Engineer: The target is a bacterial TIGR02436 family protein, or possibly one domain of it: MGNYELQIDYTLQIDKMKPDNVIVDKSKAFALKVIALYKKLCDKNREFVMSKQLLKSGTSIGANIKEAQQGQSKADFYAKLYISLKEASETEYWLELLHESGYIGEEEFSAIYQDCQEIIKILVAITKHRNNW

The starting design is a 66-residue minibinder: QSYNFNDEFIEDVAYIFATFREDVAGSEPEIAEQVADLTKRVREGPAEFFNEFLRLVLKSDVFDRR

Backbone model:
């Protein structure tokens, strides 16, 4: 059992030729960065209100993307992606407020803000044809 | 069988790629041509070529709001 599970793990790590999933991978990586920022805001800054909102919206982006992939219909797929876009827009707002109120500095803000904007760009690109057709 | 992204989504791929191609055609014609190539090939590997499309989106300046 444990030996078998270890071999499976190494095989998955070695097989870098398998297709990735850009939006799933980026949104998960972003969620982990949001969690780290949340912990810092709580522990170092003692900020518990905006940081909680950031955590909720920032981790919901990837959660709704994962739900879209399990959707039962095309309409459900796009509905979940629109929810992710809404959550990403809310996350962008909390990051702006945390920066402009002095809780996070320019270097930290710019990095995570760019990641958030990249996710928004992807979601817009996927969903825009349904808004314009 | 459960619904998955690639099986039902493939019919929309052309519209997604065409919409983006139109958005970048004037300012980034080289990216527009790469999207056209992906459209021709997407049925050969829908997940792979859709991921390549997303990388082109990230490479482009379209939708930037700073």

Where do they meet?

Analyst: The site is mostly helical. The binder's third helix lies against target Val22, Ile122, Ala125 and Ile126, while its first helix reaches target Lys74, Tyr78, Lys128 and His129. Its tail rests by target Lys121. All structures here are predicted, and the binding outcomes are computed from their interfaces, not measured.

Engineer: With the starting design as the reference, what does F50H do?

Analyst: It is predicted to weaken binding greatly. Binder Phe50, in helix 3, rests on target Ile126, and with histidine the model cannot place the binder reliably. A smaller, polar ring probably suits that hydrocarbon surface poorly.

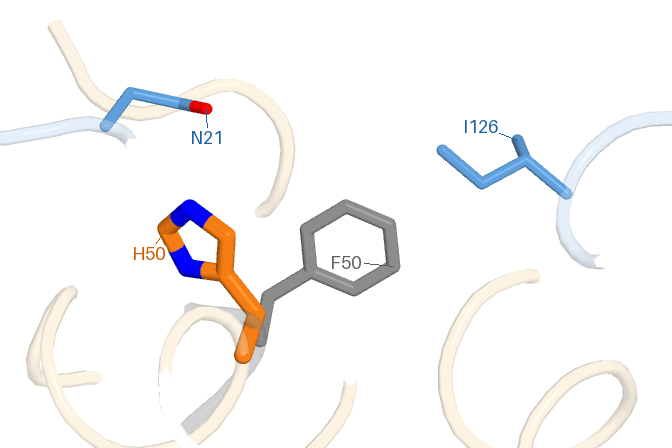
F50H, with the old side chain in gray, the new one in orange, and target Asn21 and Ile126 in blue. These views use one predicted model apiece and draw its polar contacts as dashes; the discussion ignores those that don't recur across predictions.

Engineer: What about R55K/L58R/F63V?

Analyst: That mutant is a far poorer predicted binder. In the reference, binder Arg55 pairs with target Asp20, binder Leu58 touches target Lys26, Glu118 and Ile122, and the tail's Phe63 covers target Val124 and Ala125. The mutant has no dependable pose. Lost hydrophobic packing is plausible, but no single mutation can be blamed.

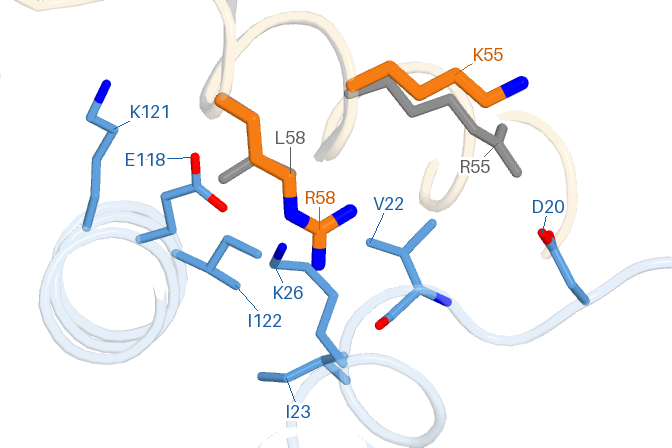
L58R and R55K laid onto the reference pose, near target Asp20, Lys26, Glu118 and Ile122.

Engineer: And L58F alone?

Analyst: By the model, it is much less likely to bind. Leucine fits among target Lys26, Glu118 and Ile122, whereas phenylalanine leaves the binder's placement uncertain. Both are hydrophobic, so size or shape seems to matter at this end of helix 3.

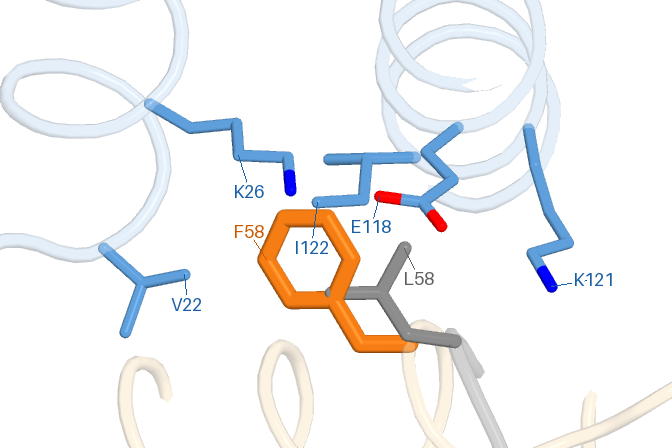
L58F beside target Lys26, Glu118 and Ile122.

Engineer: How does L54W fare?

Analyst: It is predicted to be very harmful. Tryptophan at this helix 3 position keeps leucine's partners, target Val22, Ile122 and Ile126, but the binder shifts. Its Phe50 leaves target Ile126, and its Asn51 loses a hydrogen bond to the backbone of target Asp20. The bulky ring appears to displace its neighbours, and new helix 1 contacts do not compensate.

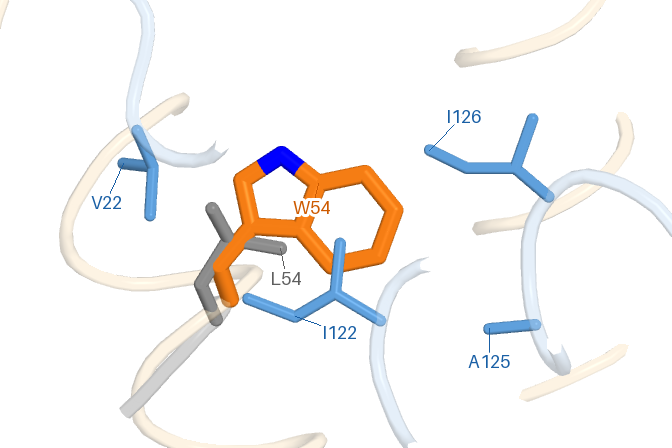
L54W with the old binder laid onto the new pose, near target Val22, Ile122 and Ile126.

Engineer: What happens with D12E/I16Y/N51D?

Analyst: Predicted binding weakens sharply. In the reference, binder Asp12 bonds to target Lys74 and Tyr78, binder Ile16 lies against target Ile126 and His129, and binder Asn51 hydrogen-bonds to the target backbone at Asp20 and Val22. The mutations enlarge two side chains and remove a hydrogen-bond donor. Any of them could explain why no convincing complex emerges.

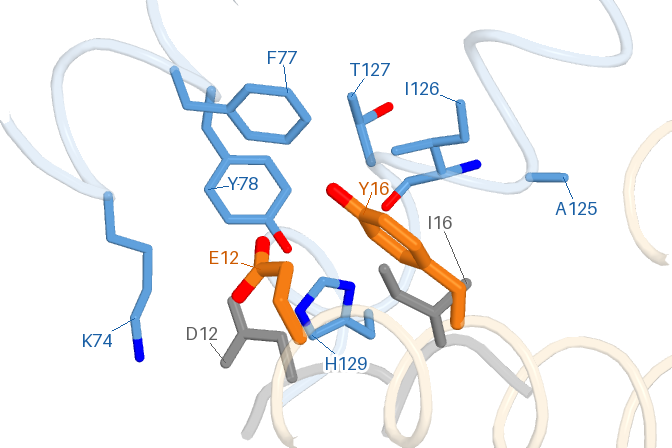
D12E and I16Y laid onto the reference pose, near target Lys74, Tyr78, Ile126 and His129.

Engineer: And Y3R/I16R/F50I?

Analyst: This mutant is far less likely to bind, by the model, and its pose is unresolved. Binder Tyr3 originally touches target Ser73, and binder Ile16 and Phe50 share target Ile126. Putting a charge and a smaller side chain there may spoil the packing, though the effects cannot be separated.

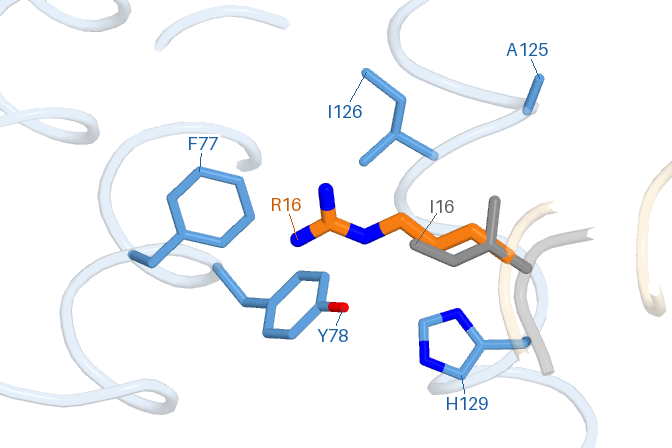
I16R laid onto the reference pose, near target Tyr78, Ile126 and His129.

Engineer: What does F9M do?

Analyst: It is predicted to strengthen binding, and this mutant becomes the reference. In helix 1, binder Phe9 only grazes target Phe77 and Tyr78, while methionine settles against target Lys74 and Phe77, perhaps because it can bend where a ring cannot. The binder's N-terminus also gains contacts with target Asn21 and Gln69.

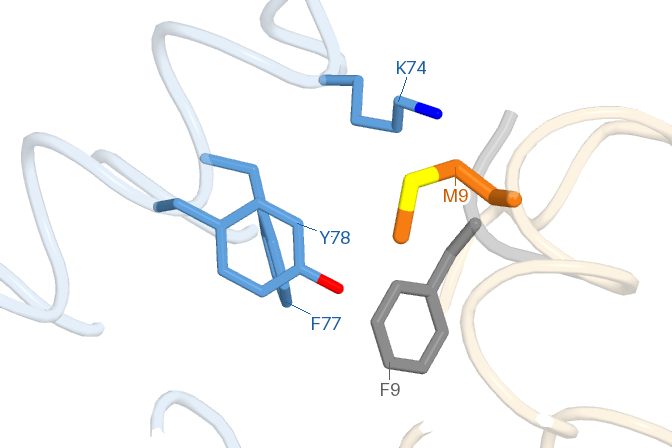
F9M beside target Lys74, Phe77 and Tyr78.

Engineer: On that background, what about T19L?

Analyst: It gives a much poorer predicted binder. Binder Thr19, in helix 1, sits against target Lys128 and His129, and with leucine no trustworthy pose remains. A larger, nonpolar side chain may crowd this polar edge.

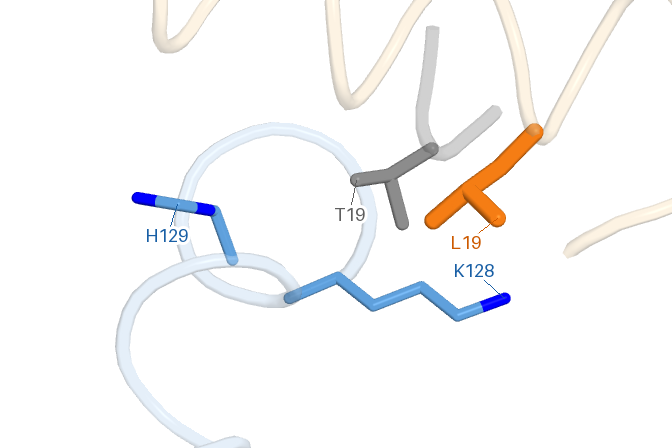
T19L beside target Lys128 and His129.

Engineer: And L58E?

Analyst: The mutation is predicted to be severely harmful, leaving the binder's position unclear. Glutamate would put a negative charge where leucine meets target Ile122 and the acidic Glu118. Together with the phenylalanine and arginine mutants, this suggests a need for both leucine's shape and its nonpolar character.

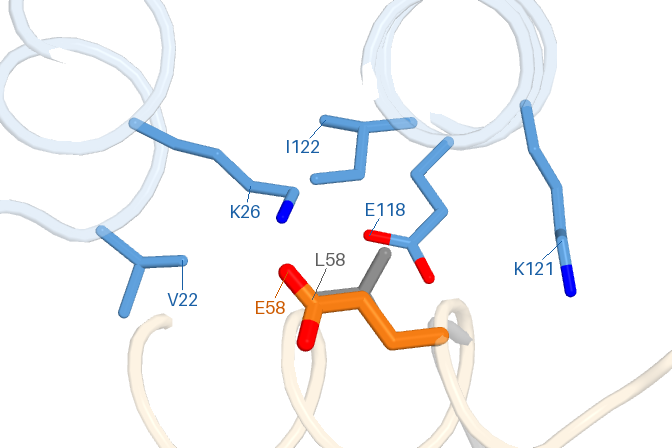
L58E laid onto the reference pose, near target Lys26, Glu118 and Ile122.

Engineer: How about Y3W?

Analyst: It is a better predicted binder and takes over as the reference. In the binder's N-terminal loop, tryptophan keeps tyrosine's hydrogen bond to target Asn21 and its contact with Gln69, while trading target Ile23 for Phe77. The broader ring may span this surface better. Elsewhere, binder Arg65 gains a salt bridge to target Glu92.

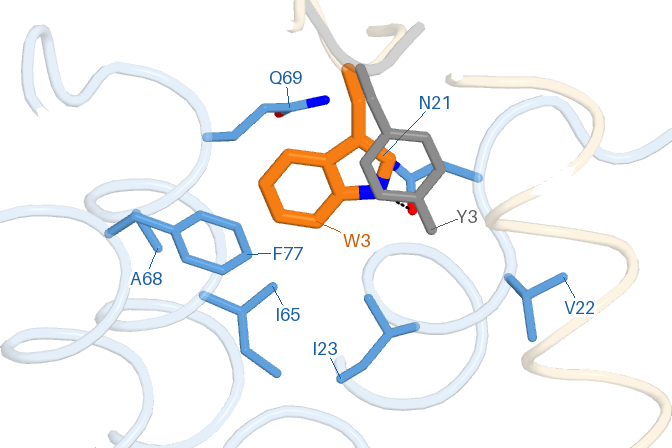
Y3W among target Asn21, Ile23, Gln69 and Phe77.

Engineer: What does E8L do?

Analyst: By the model, it makes binding far less likely. Binder Glu8, in helix 1, forms a salt bridge with target Lys74. Leucine cannot, and touches target Phe77 instead. The binder moves, and its N-terminus loses hydrogen bonds to target Asn21 and Gln69.

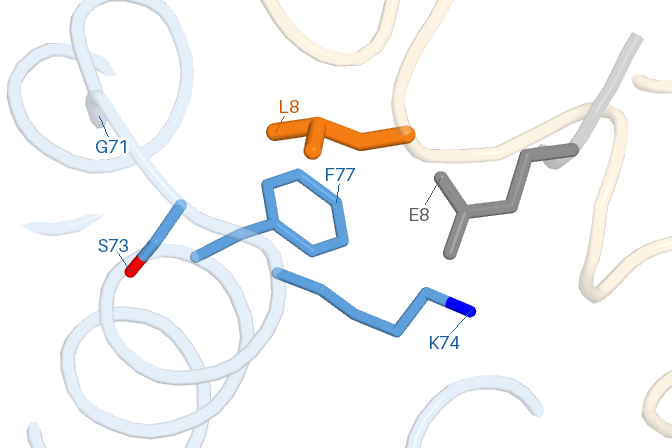
E8L with the old binder laid onto the new pose, near target Lys74 and Phe77.

Engineer: And E8K?

Analyst: It is predicted to weaken binding, though less drastically. Lysine loses the salt bridge and hardly reaches target Lys74, whose charge it shares. Both mutants point to the value of an acid here, and leucine may cost more because it also shifts the pose.

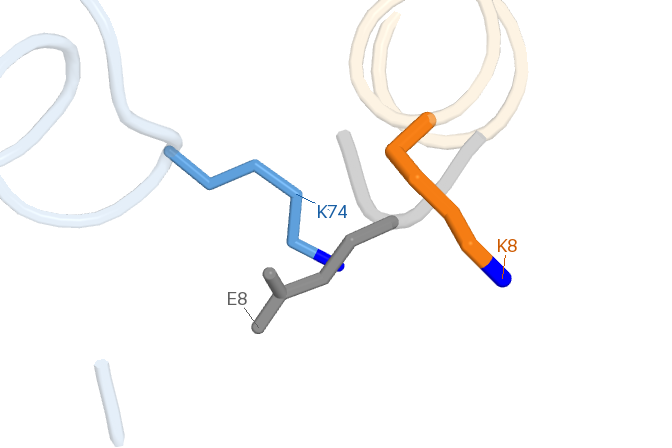
E8K beside target Lys74.

Engineer: What about F20I?

Analyst: That is a far poorer predicted binder. Binder Phe20, in helix 1, only brushes target Ala125. Isoleucine gains contact with target His129, but binder Ile16 leaves target Ile126, binder Asp23 loses its salt bridge to target Lys128, and binder Phe63 leaves target Val124. The ring may therefore brace other interface residues.

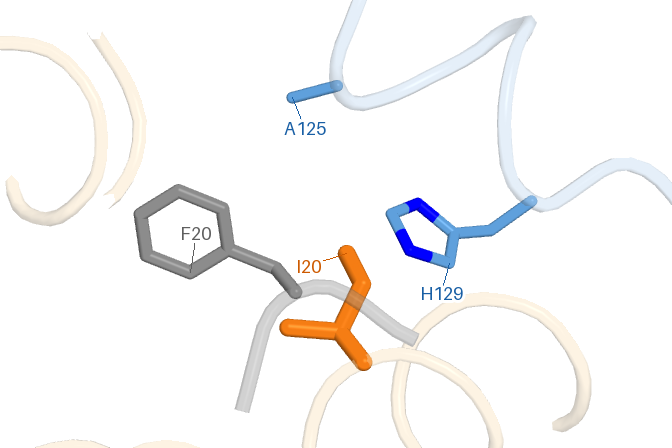
F20I beside target Ala125 and His129.

Engineer: How does Y15L compare?

Analyst: It is predicted to be harmless, with no clear gain, so the reference stays. Leucine in this helix 1 position leans on target His129, which tyrosine only skims, but that contact apparently adds little.

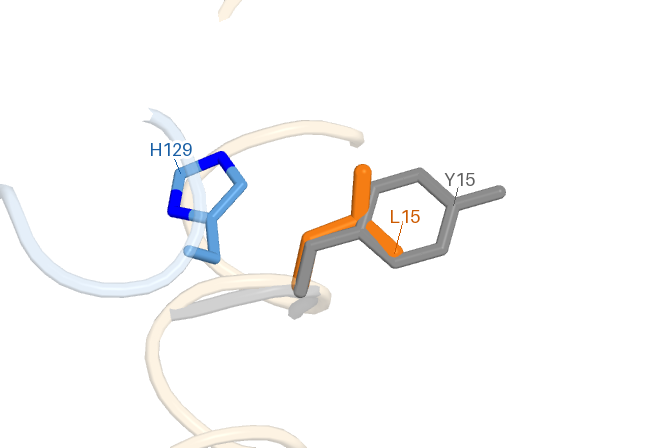
Y15L beside target His129.

Engineer: And Y15K/V42L/F63Y?

Analyst: The combination is predicted to be helpful, and all three mutations enter the reference. Binder Lys15 now lies against target His129. Binder position 42, in helix 2, has no lasting target contact before or after. In the tail, Tyr63 keeps target Val124, Ala125 and Lys128 but gives up Lys121. These contacts do not clearly explain the gain, and no mutation can be credited alone.

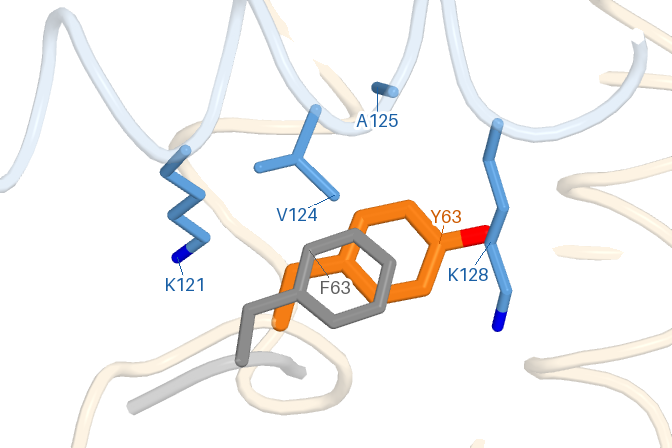
F63Y beside target Lys121, Val124, Ala125 and Lys128.

Engineer: What happens with W3Q/N51L/L58N?

Analyst: Binding is predicted to weaken greatly. Binder Gln3 loses tryptophan's hold on the target, and binder Leu51 still touches target Val22 but cannot make asparagine's hydrogen bonds. Binder Asn58 keeps target Glu118 and Ile122 while losing Lys26. The pose also moves, and each mutation may contribute.

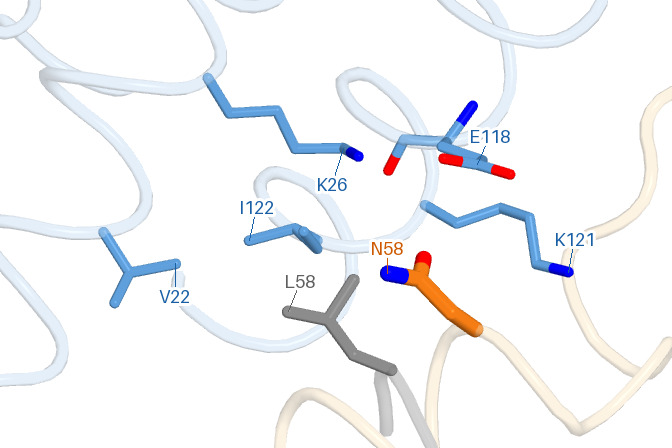
L58N beside target Lys26, Glu118 and Ile122.

Engineer: How about M9G?

Analyst: The mutant is less likely to bind, by the model. Glycine removes methionine's packing against target Lys74 and Phe77, and the binder's N-terminus loses hydrogen bonds to target Asn21 and Gln69. Glycine may also loosen helix 1.

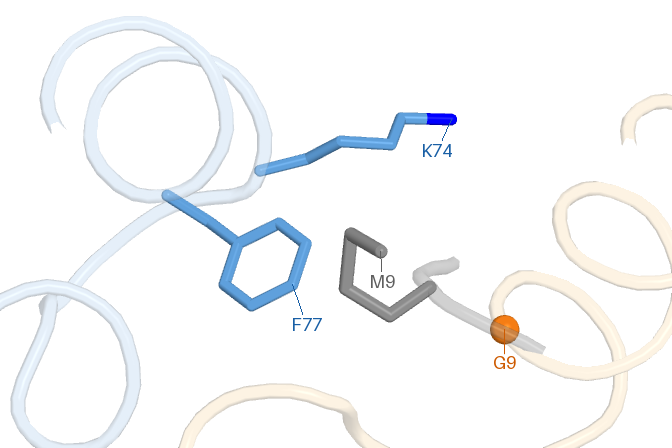
M9G beside target Lys74 and Phe77.

Engineer: And I16K?

Analyst: It is predicted to be harmful. Lysine keeps isoleucine's contacts with target Tyr78 and Ile126 and adds hydrogen bonds to the target backbone. However, binder positions 12, 15, 16 and 19 all lose contacts with target His129. That loss, and perhaps the cost of partly burying a charge, seems to outweigh the new bonds.

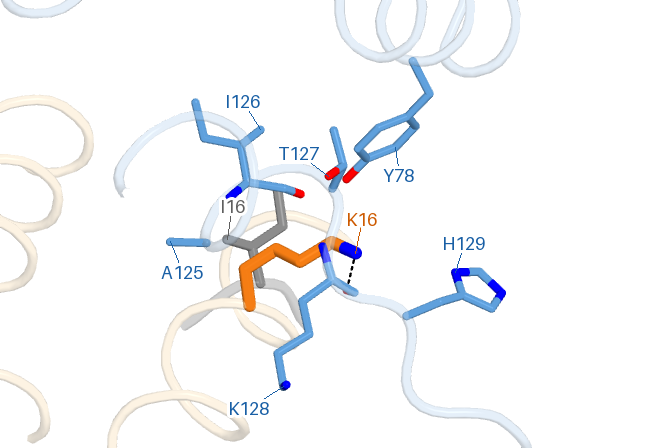
I16K among target Tyr78, Ile126, Lys128 and His129.

Engineer: Which design ranks highest overall?

Analyst: The one carrying Y3W/F9M/Y15K/V42L/F63Y, a far better predicted binder than the start, with a confidently modelled interface: QSWNFNDEMIEDVAKIFATFREDVAGSEPEIAEQVADLTKRLREGPAEFFNEFLRLVLKSDVYDRR

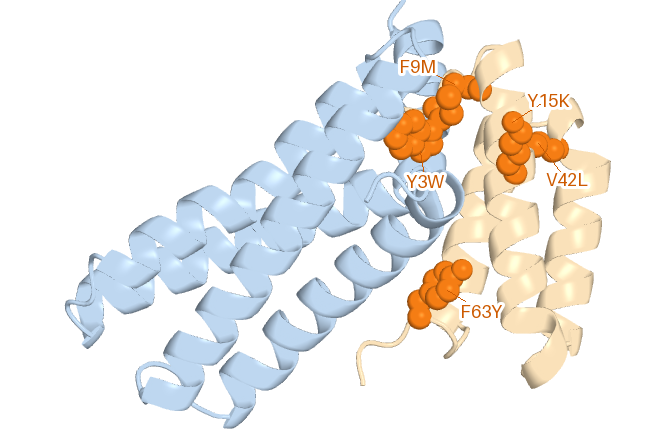
The final complex, with the target in pale blue, the binder in pale orange, and side chains that differ from the start as orange spheres.

Engineer: So what does this target want from a binder?

Analyst: The predictions favor closely fitted hydrophobic side chains over target Val22, Ile122 and Ile126, supplied by binder Ile16, Phe50, Leu54 and Leu58. Near target Phe77, they favor a broad aromatic at binder position 3 and a flexible methionine at 9. Around these, they prefer an acid at binder position 8 facing target Lys74, a small threonine at 19 and a supporting phenylalanine at 20. Binder Asp12, Asn51 and an aromatic at 63 also carry contacts, though no single mutant isolates them, while position 15 tolerates variety.

The predictions argue against larger rings at binder positions 54 and 58, charge at 16 or 58, histidine at 50, leucine at 19 and glycine at 9, and against losing the acid at 8 or the ring at 20.